Client: Which surface of the target, molybdopterin synthase catalytic subunit, does this nanobody cover?

Consultant: It covers one face of a helix, the strand beside it and the connecting loop, using all three CDRs and some framework. Structures and outcomes alike come from computation, not experiment.

Client: These are the sequences, numbered sequentially rather than by an antibody scheme.

Target: MIDNWLREIKENPQSKSAGMILIHNGIVRETSKDGKPVKGMKLSYDAKKLNEIIHDIKTKQGIVDVRVWINEGELKVGDDIMIVLVAGRLRTDVFPALQELVGKIKNEVVNEEEIF

Starting binder: QVQLVESGGGLVQAGGSLRLSCTASGRTSSIFDMAWFRQAPGKEREFLATVYWDDGDTYYMDSVKGRFTISRDKGKNTVYLQMDSLKPEDTAVYYCTAGTREVISAGYWGQGTQVTVSS

The predicted pose of the binder on its target:
Amino acid sequence: MIDNWLREIKENPQSKSAGMILIHNGIVRETSKDGKPVKGMKLSYDAKKLNEIIHDIKTKQGIVDVRVWINEGELKVGDDIMIVLVAGRLRTDVFPALQELVGKIKNEVVNEEEIF
Amino acid sequence: QVQLVESGGGLVQAGGSLRLSCTASGRTSSIFDMAWFRQAPGKEREFLATVYWDDGDTYYMDSVKGRFTISRDKGKNTVYLQMDSLKPEDTAVYYCTAGTREVISAGYWGQGTQVTVSS
């Protein structure tokens, strides 16, 4: 998946202005944010809401490409939750865009039901 | 992969209309949405509208709502942008994009079509 995304972006003439690619890979931790043991997670997401957020991120200065995969279903500790890619011109464009995108995904898009 | 070809751009007088087309080819069975963006000289890209492929649901930015209409023809794998009441500030290169169900993205872009609106 990631190797194919990198190849497609580097081969795309419309991506020649990209100076970096940044990837966030969320994975299921063995503990919740407050330290309780986690056995797994049920994950779902709103695809249309995600799409709206991605379209907004793609309008930001220096952003060239955005790709998101979300591992919907029942997950175990160590499984991928998501892969989020932002390609863009400069580090100063890409870091804030990825931070905003991941934050919105977690707060507005996914429903994470931890299993204790 | 999905390949995208835009057409229908050109020169038009203010108040006029144009219809843009974008035809998708390749792995089109998994298309989730197709969308239009534009970029005017010296400006960042602007999202305009999207249409969801299965149900035909649409979403527009306020800047074009009421003047532009997005539609699709699933049989032709084509999205359209009907642009009415055109203004000089609509002058831009117009790009179509496609996302898929497997990867929610707009990683597939056309080459763009120039629209020029004269006063």
């Amino acid at each position: 998946m990631i190797d194919n995304w990198l190849r497609e972006i580097k081969e795309n003439p419309q991506s020649k202005s990209a100076g970096m690619i940044l990837i966030h890979n969320g994975i299921v931790r063995e503990t919740s944010k407050d330290g309780k043991p986690v056995k797994g997670m049920k994950l779902s997401y709103d695809a249309k809401k995600l799409n709206e957020i991605i379209h907004d991120i793609k309008t930001k200065q220096g952003i060239v490409d955005v790709r998101v995969w979300i591992n919907e279903g029942e997950l175990k500790v160590g499984d991928d939750i998501m892969i989020v890619l932002v390609a863009g011109r400069l580090r100063t464009d890409v870091f804030p865009a990825l931070q905003e995108l991941v934050g919105k995904i977690k707060n507005e898009v996914v429903n994470e039901e931890e299993i204790f | 992969q999905v390949q995208l070809v835009e057409s229908g751009g050109g020169l038009v007088q203010a108040g006029g209309s144009l219809r843009l087309s974008c035809t998708a080819s390749g792995r089109t069975s998994s298309i989730f949405d197709m969308a239009w963006f534009r970029q005017a000289p010296g400006k960042e890209r602007e999202f305009l509208a999207t249409v969801y492929w299965d149900d035909g649901d649409t979403y527009y930015m306020d800047s074009v709502k009421g003047r532009f209409t997005i539609s699709r023809d699933k049989g032709k794998n084509t999205v359209y942008l009907q642009m009415d009441s055109l203004k000089p500030e609509d002058t831009a290169v117009y790009y179509c994009t496609a996302g898929t169900r497997e990867v929610i993205s707009a990683g597939y872009w056309g080459q763009g079509t120039q629209v020029t609106v004269s006063s």

Each design mutates the best so far, the template, and is compared with it. Does D55W with G107K weaken binding?

Consultant: Yes, it is predicted to weaken it greatly, leaving no reliable pose. The binder's Asp55, in CDR2, has a salt bridge to target Lys48 that tryptophan cannot make. Lysine at CDR3 position 107 may also be repelled by the target's nearby Lys58 and Arg67.

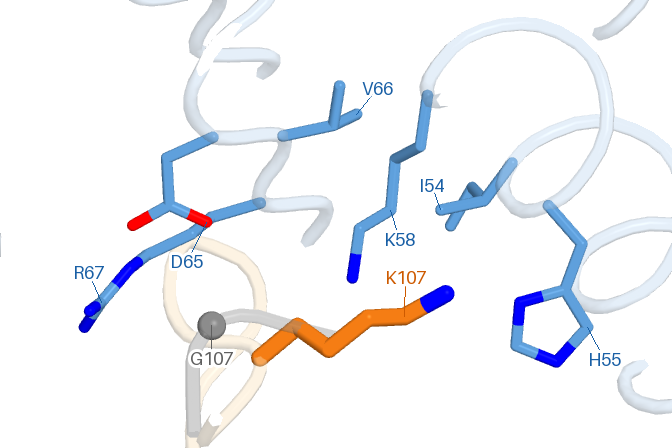
G107K is laid onto the earlier pose near target Lys58, Asp65 and Arg67, with the old side chain gray, the new orange and the target blue. Here and below, any dashes link polar atoms that lie close in one sampled model; a bond that most other predictions lack is treated as absent in the text.

Client: Is the T50H, V103L, G107E design expected to keep, gain or lose binding?

Consultant: It is likely to lose a great deal, and its placement is uncertain. In the template, CDR3's Val103 rests on target Trp5 and Arg67, while the binder's Thr50 and Gly107 only graze the surface. All three replacements are larger, so crowding is plausible.

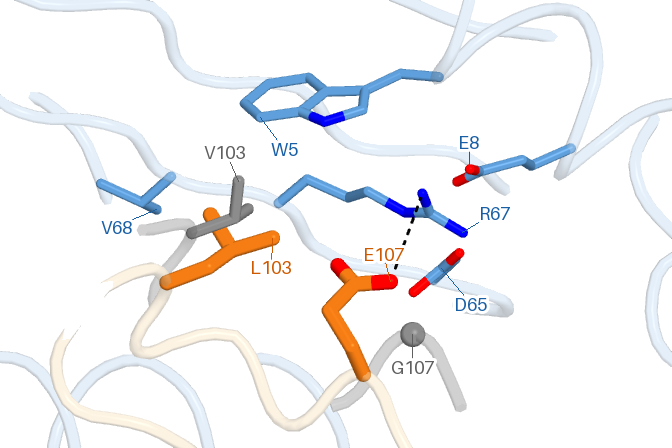
V103L and G107E are shown with target Trp5, Asp65 and Arg67.

Client: How's binding affected by F32Y, I104S and S105G?

Consultant: Positively, in the prediction, so this becomes the template. In CDR3, Gly105 trades serine's packing on target Arg67 for a backbone hydrogen bond to target Lys58, perhaps because glycine lets the loop bend differently. The binder's Ala106 loses its own bond to that lysine, while its Tyr52 gains one to target Glu52. Binder Tyr32 and Ser104 pack less widely than their predecessors, though Ser104 keeps the backbone bond to target Val68. No single mutation can take the credit.

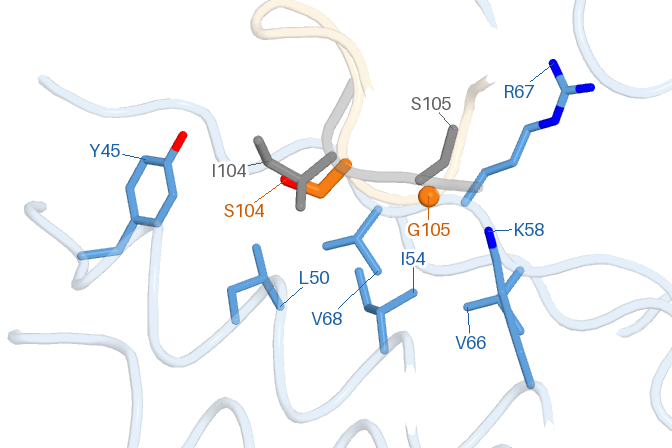
I104S and S105G are shown with target Leu50, Ile54, Lys58 and Val68.

Client: Comment on whether D57R with Y59I favours or disfavours binding.

Consultant: It strongly disfavours predicted binding, and no dependable pose emerges. In CDR2, Asp57 also pairs with target Lys48, and Tyr59 lies against target Glu52. Arginine probably turns that attraction to the lysine into repulsion.

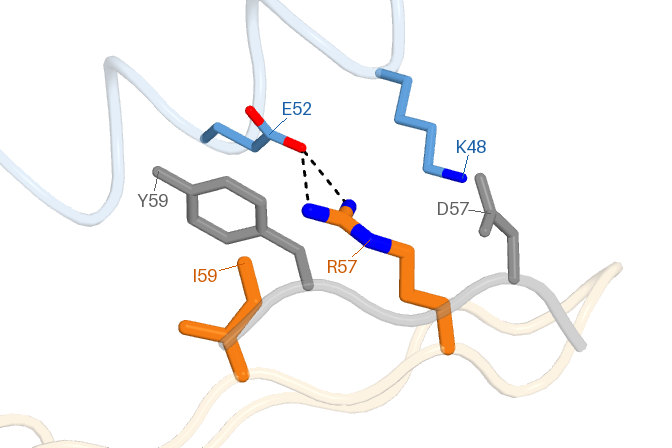
D57R and Y59I are shown with target Lys48 and Glu52.

Client: Should the S104I, A106L design bind worse than the template?

Consultant: No, it is predicted to bind better, and both mutations carry forward. Where serine packs only on target Leu50, the restored Ile104 also reaches target Ala47, Asn51 and Ile54, keeping its backbone bond. Leu106 lies against target Arg67, whereas alanine merely brushes target Val66. Binder Thr50 also settles on target His55. Burying more nonpolar surface is the likely benefit.

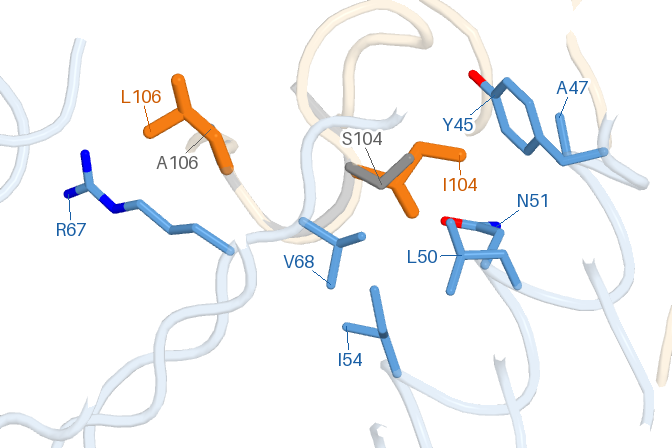
S104I and A106L are shown with target Ala47, Leu50, Ile54 and Arg67.

Client: Does T50Q with D55Q weaken binding?

Consultant: Yes, sharply in the model, which finds no convincing pose. Glutamine lacks the charge that binder Asp55 offers target Lys48, and may be too long where binder Thr50 meets target His55.

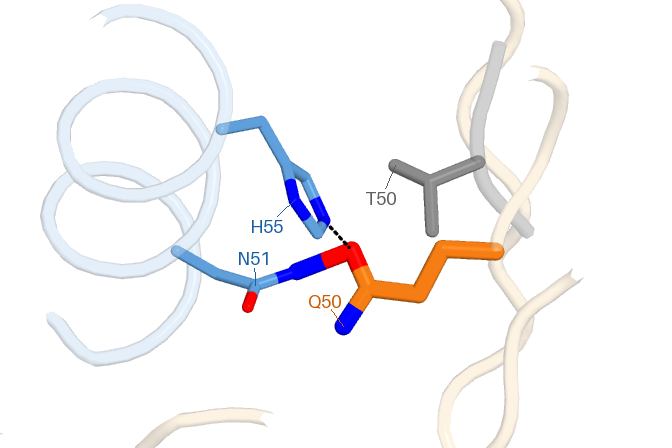
T50Q is shown with target Asn51 and His55.

Client: Is the Y59N, G107D design expected to keep, gain or lose binding?

Consultant: It is likely to gain binding, and becomes the template. Binder Asp107 forms a salt bridge with target Lys58, where glycine has no lasting contact, and Asn59 touches target Glu52 as tyrosine does. The framework's Glu44 and Phe47 gain hydrogen bonds to target Gly62 and Thr59, and its Phe37 shifts from Thr59 to Lys58. CDR1's Asp33 loses its bond to target His55. The new charge pair plausibly helps, though its effect is not isolated.

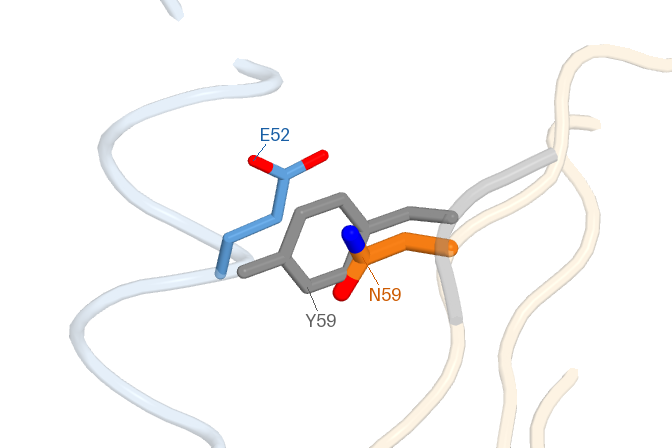
Y59N is shown with target Glu52.

Client: How's binding affected by Y32D and D55K?

Consultant: Very negatively, by prediction, with no trustworthy pose. CDR1's Tyr32 packs on target Ala47 and hydrogen bonds to the backbone of target Lys48, and aspartate probably cannot match that reach. Lysine at binder position 55 would put a like charge beside Lys48.

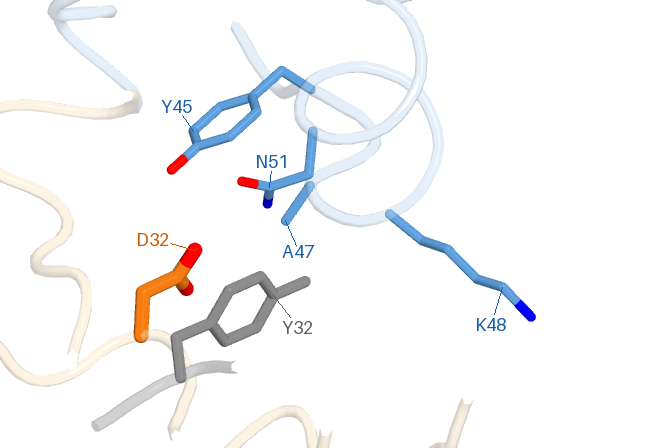
Y32D is shown with target Ala47, Lys48 and Asn51.

Client: Does R101H with L106H favour or disfavour binding?

Consultant: It is computed to disfavour binding heavily. CDR3's Arg101 makes a backbone hydrogen bond to target Tyr45, packs on target Ala47 and forms a salt bridge with target Glu72. Histidine, shorter and mostly neutral, only grazes Tyr45. Binder His106 still meets target Arg67, so the contacts point more toward position 101.

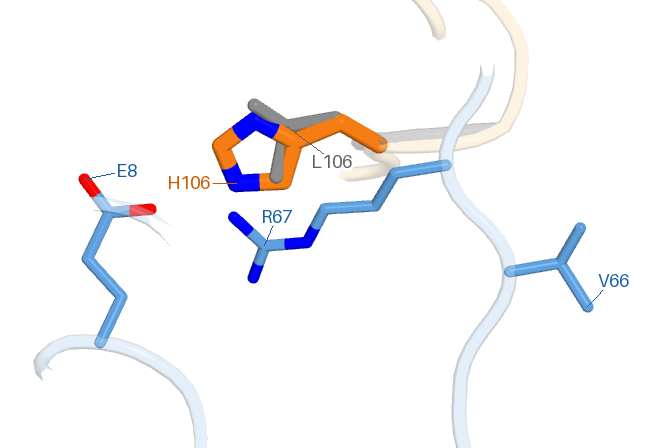
L106H is shown with target Glu8, Val66 and Arg67.

Client: Should the Y52D, D107Q design bind worse than the template?

Consultant: Yes, far worse is the expectation, and its pose is unresolved. CDR2's Tyr52 packs on target Lys48 and hydrogen bonds to that residue's backbone and to target Asn51, a span aspartate is unlikely to cover. Binder Gln107 also lacks the charge for a salt bridge to target Lys58.

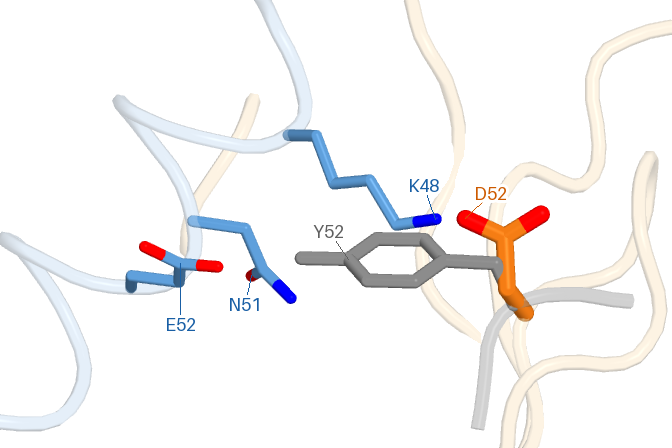
Y52D is shown with target Lys48, Asn51 and Glu52.

Client: Does D33Q with G105D weaken binding?

Consultant: Yes, a large loss is predicted, without a credible pose. The longer glutamine may disturb binder Asp33's hydrogen bond to target Asn51. Any side chain at binder position 105 might hinder the backbone's approach to target Lys58, even an oppositely charged one.

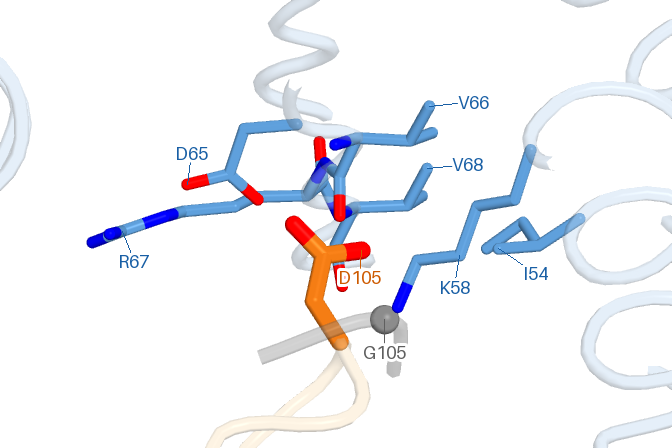
G105D is laid onto the earlier pose near target Ile54, Lys58 and Val66.

Client: Is the R101K, L106F design expected to keep, gain or lose binding?

Consultant: It is likely to lose binding, though less drastically. Binder Lys101 still packs on target Ala47, but loses the links to target Tyr45 and Glu72. Phe106 touches target Arg67 as leucine does. Positive charge alone seems insufficient at 101, where arginine's reach and forked tip may matter.

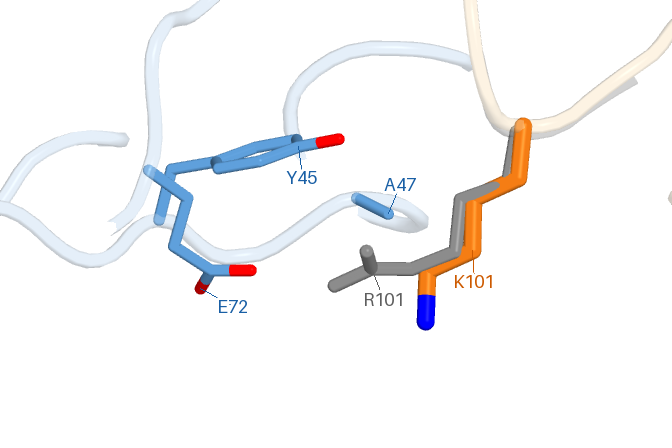
R101K is shown with target Tyr45, Ala47 and Glu72.

Client: How's binding affected by T50H with R101K?

Consultant: Negatively, and by a wide predicted margin. Binder His50 loses threonine's packing on target His55, and Lys101 now only skims target Tyr45. The framework's Phe37 also comes away from target His55 and Lys58, suggesting that the bulkier histidine pushes the surfaces apart.

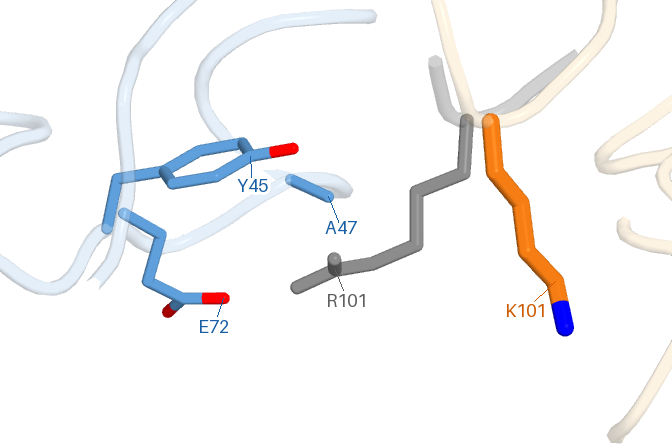
R101K is shown with target Tyr45, Ala47 and Glu72.

Client: Comment on whether E102N with I104N favours or disfavours binding.

Consultant: It markedly disfavours modelled binding. Binder position 102 hardly meets the target either way. Asn104 keeps the backbone bond to target Val68 and the packing on Leu50, but gives up Ala47, Asn51 and Ile54. That loss probably hurts, although serine has the same reduced contacts in an improved design, so it may not explain everything.

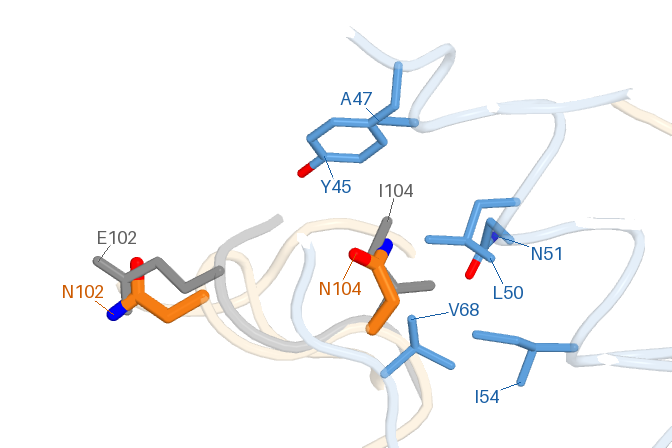
I104N and E102N are shown with target Ala47, Leu50, Ile54 and Val68.

Client: Should the Y52F, V103S design bind worse than the template?

Consultant: Yes, it is predicted to be much worse, with no settled pose. Phenylalanine lacks the hydroxyl through which binder Tyr52 presumably hydrogen bonds to the helix. Serine offers target Trp5 less nonpolar surface than binder Val103 does. Either could be responsible.

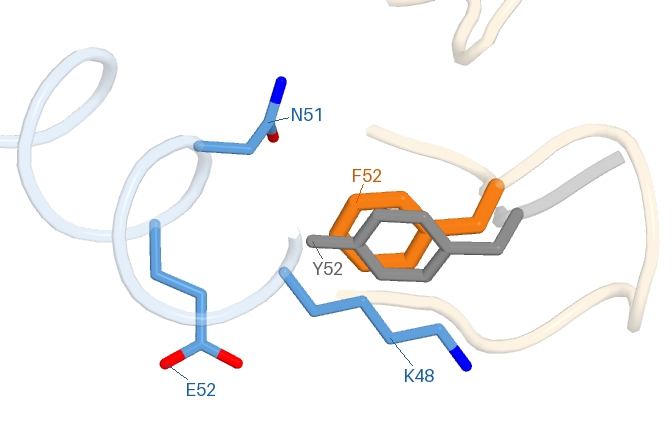
Y52F is shown with target Lys48, Asn51 and Glu52.

Client: Does N59Y with G105S weaken binding?

Consultant: Yes, greatly in the prediction, although both restore starting residues. Binder Ser105 loses glycine's backbone bond to target Lys58, while Tyr59 still touches target Glu52. The framework's Glu44 loses its bond to target Gly62, and binder Asp33 regains target His55, suggesting a partial slide back toward the earlier pose.

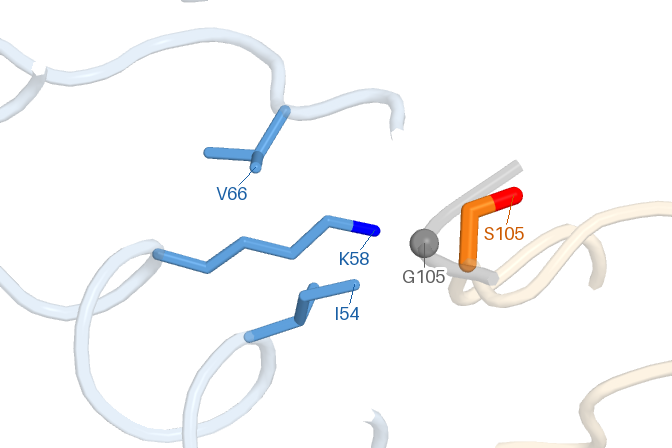
G105S is shown with target Ile54, Lys58 and Val66.

Client: Is the Y32Q, E102I design expected to keep, gain or lose binding?

Consultant: It is likely to lose a lot. Binder Gln32 makes only glancing contact, giving up tyrosine's packing on target Ala47 and its bond to the backbone of target Lys48. Binder Ile102 stays as peripheral as glutamate, so the missing aromatic side chain is the likelier cause.

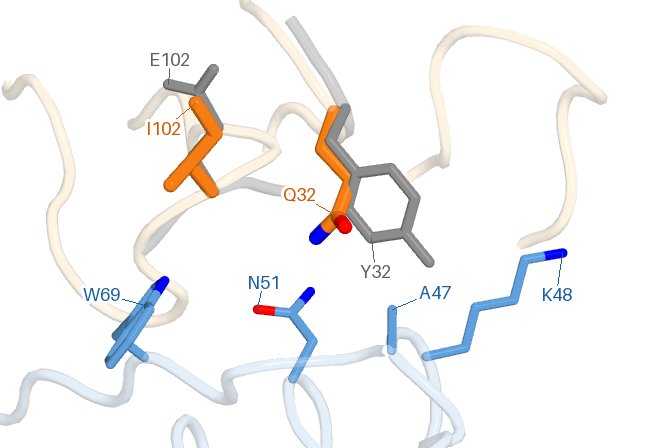
Y32Q and E102I are shown with target Ala47, Lys48, Asn51 and Trp69.

Client: Which design is best overall?

Consultant: The template carrying F32Y, Y59N, S105G, A106L and G107D, with Ile104 restored. It is predicted to bind far better than the start, with a confidently modelled interface.

Final binder: QVQLVESGGGLVQAGGSLRLSCTASGRTSSIYDMAWFRQAPGKEREFLATVYWDDGDTNYMDSVKGRFTISRDKGKNTVYLQMDSLKPEDTAVYYCTAGTREVIGLDYWGQGTQVTVSS

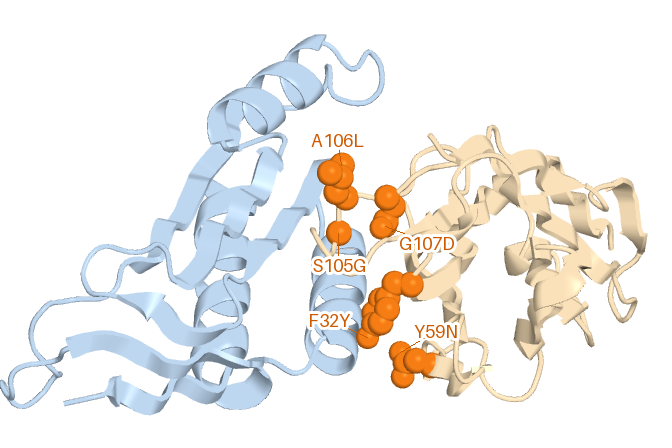
The final complex shows the target in pale blue, the binder in pale orange and side chains that differ from the start as orange spheres.

Client: So what does this target want from a binder?

Consultant: The predictions favour complementary charges: binder Asp55 and Asp57 at target Lys48, Asp107 at target Lys58, and Arg101 at target Glu72. Along the helix they favour tyrosines at binder positions 32 and 52, which both pack and hydrogen bond, with Asp33 at target Asn51 and a compact Thr50 beside framework Phe37 and Phe47 on target His55.

In CDR3 they favour nonpolar side chains around a glycine at 105: Val103 on target Trp5, Ile104 between helix and strand, and Leu106 on target Arg67. They argue against positive charge facing the target's lysines, bulk at binder position 50, a side chain at 105, and replacing Arg101 or either tyrosine. Since every design changes several residues together, each single-position preference remains an inference.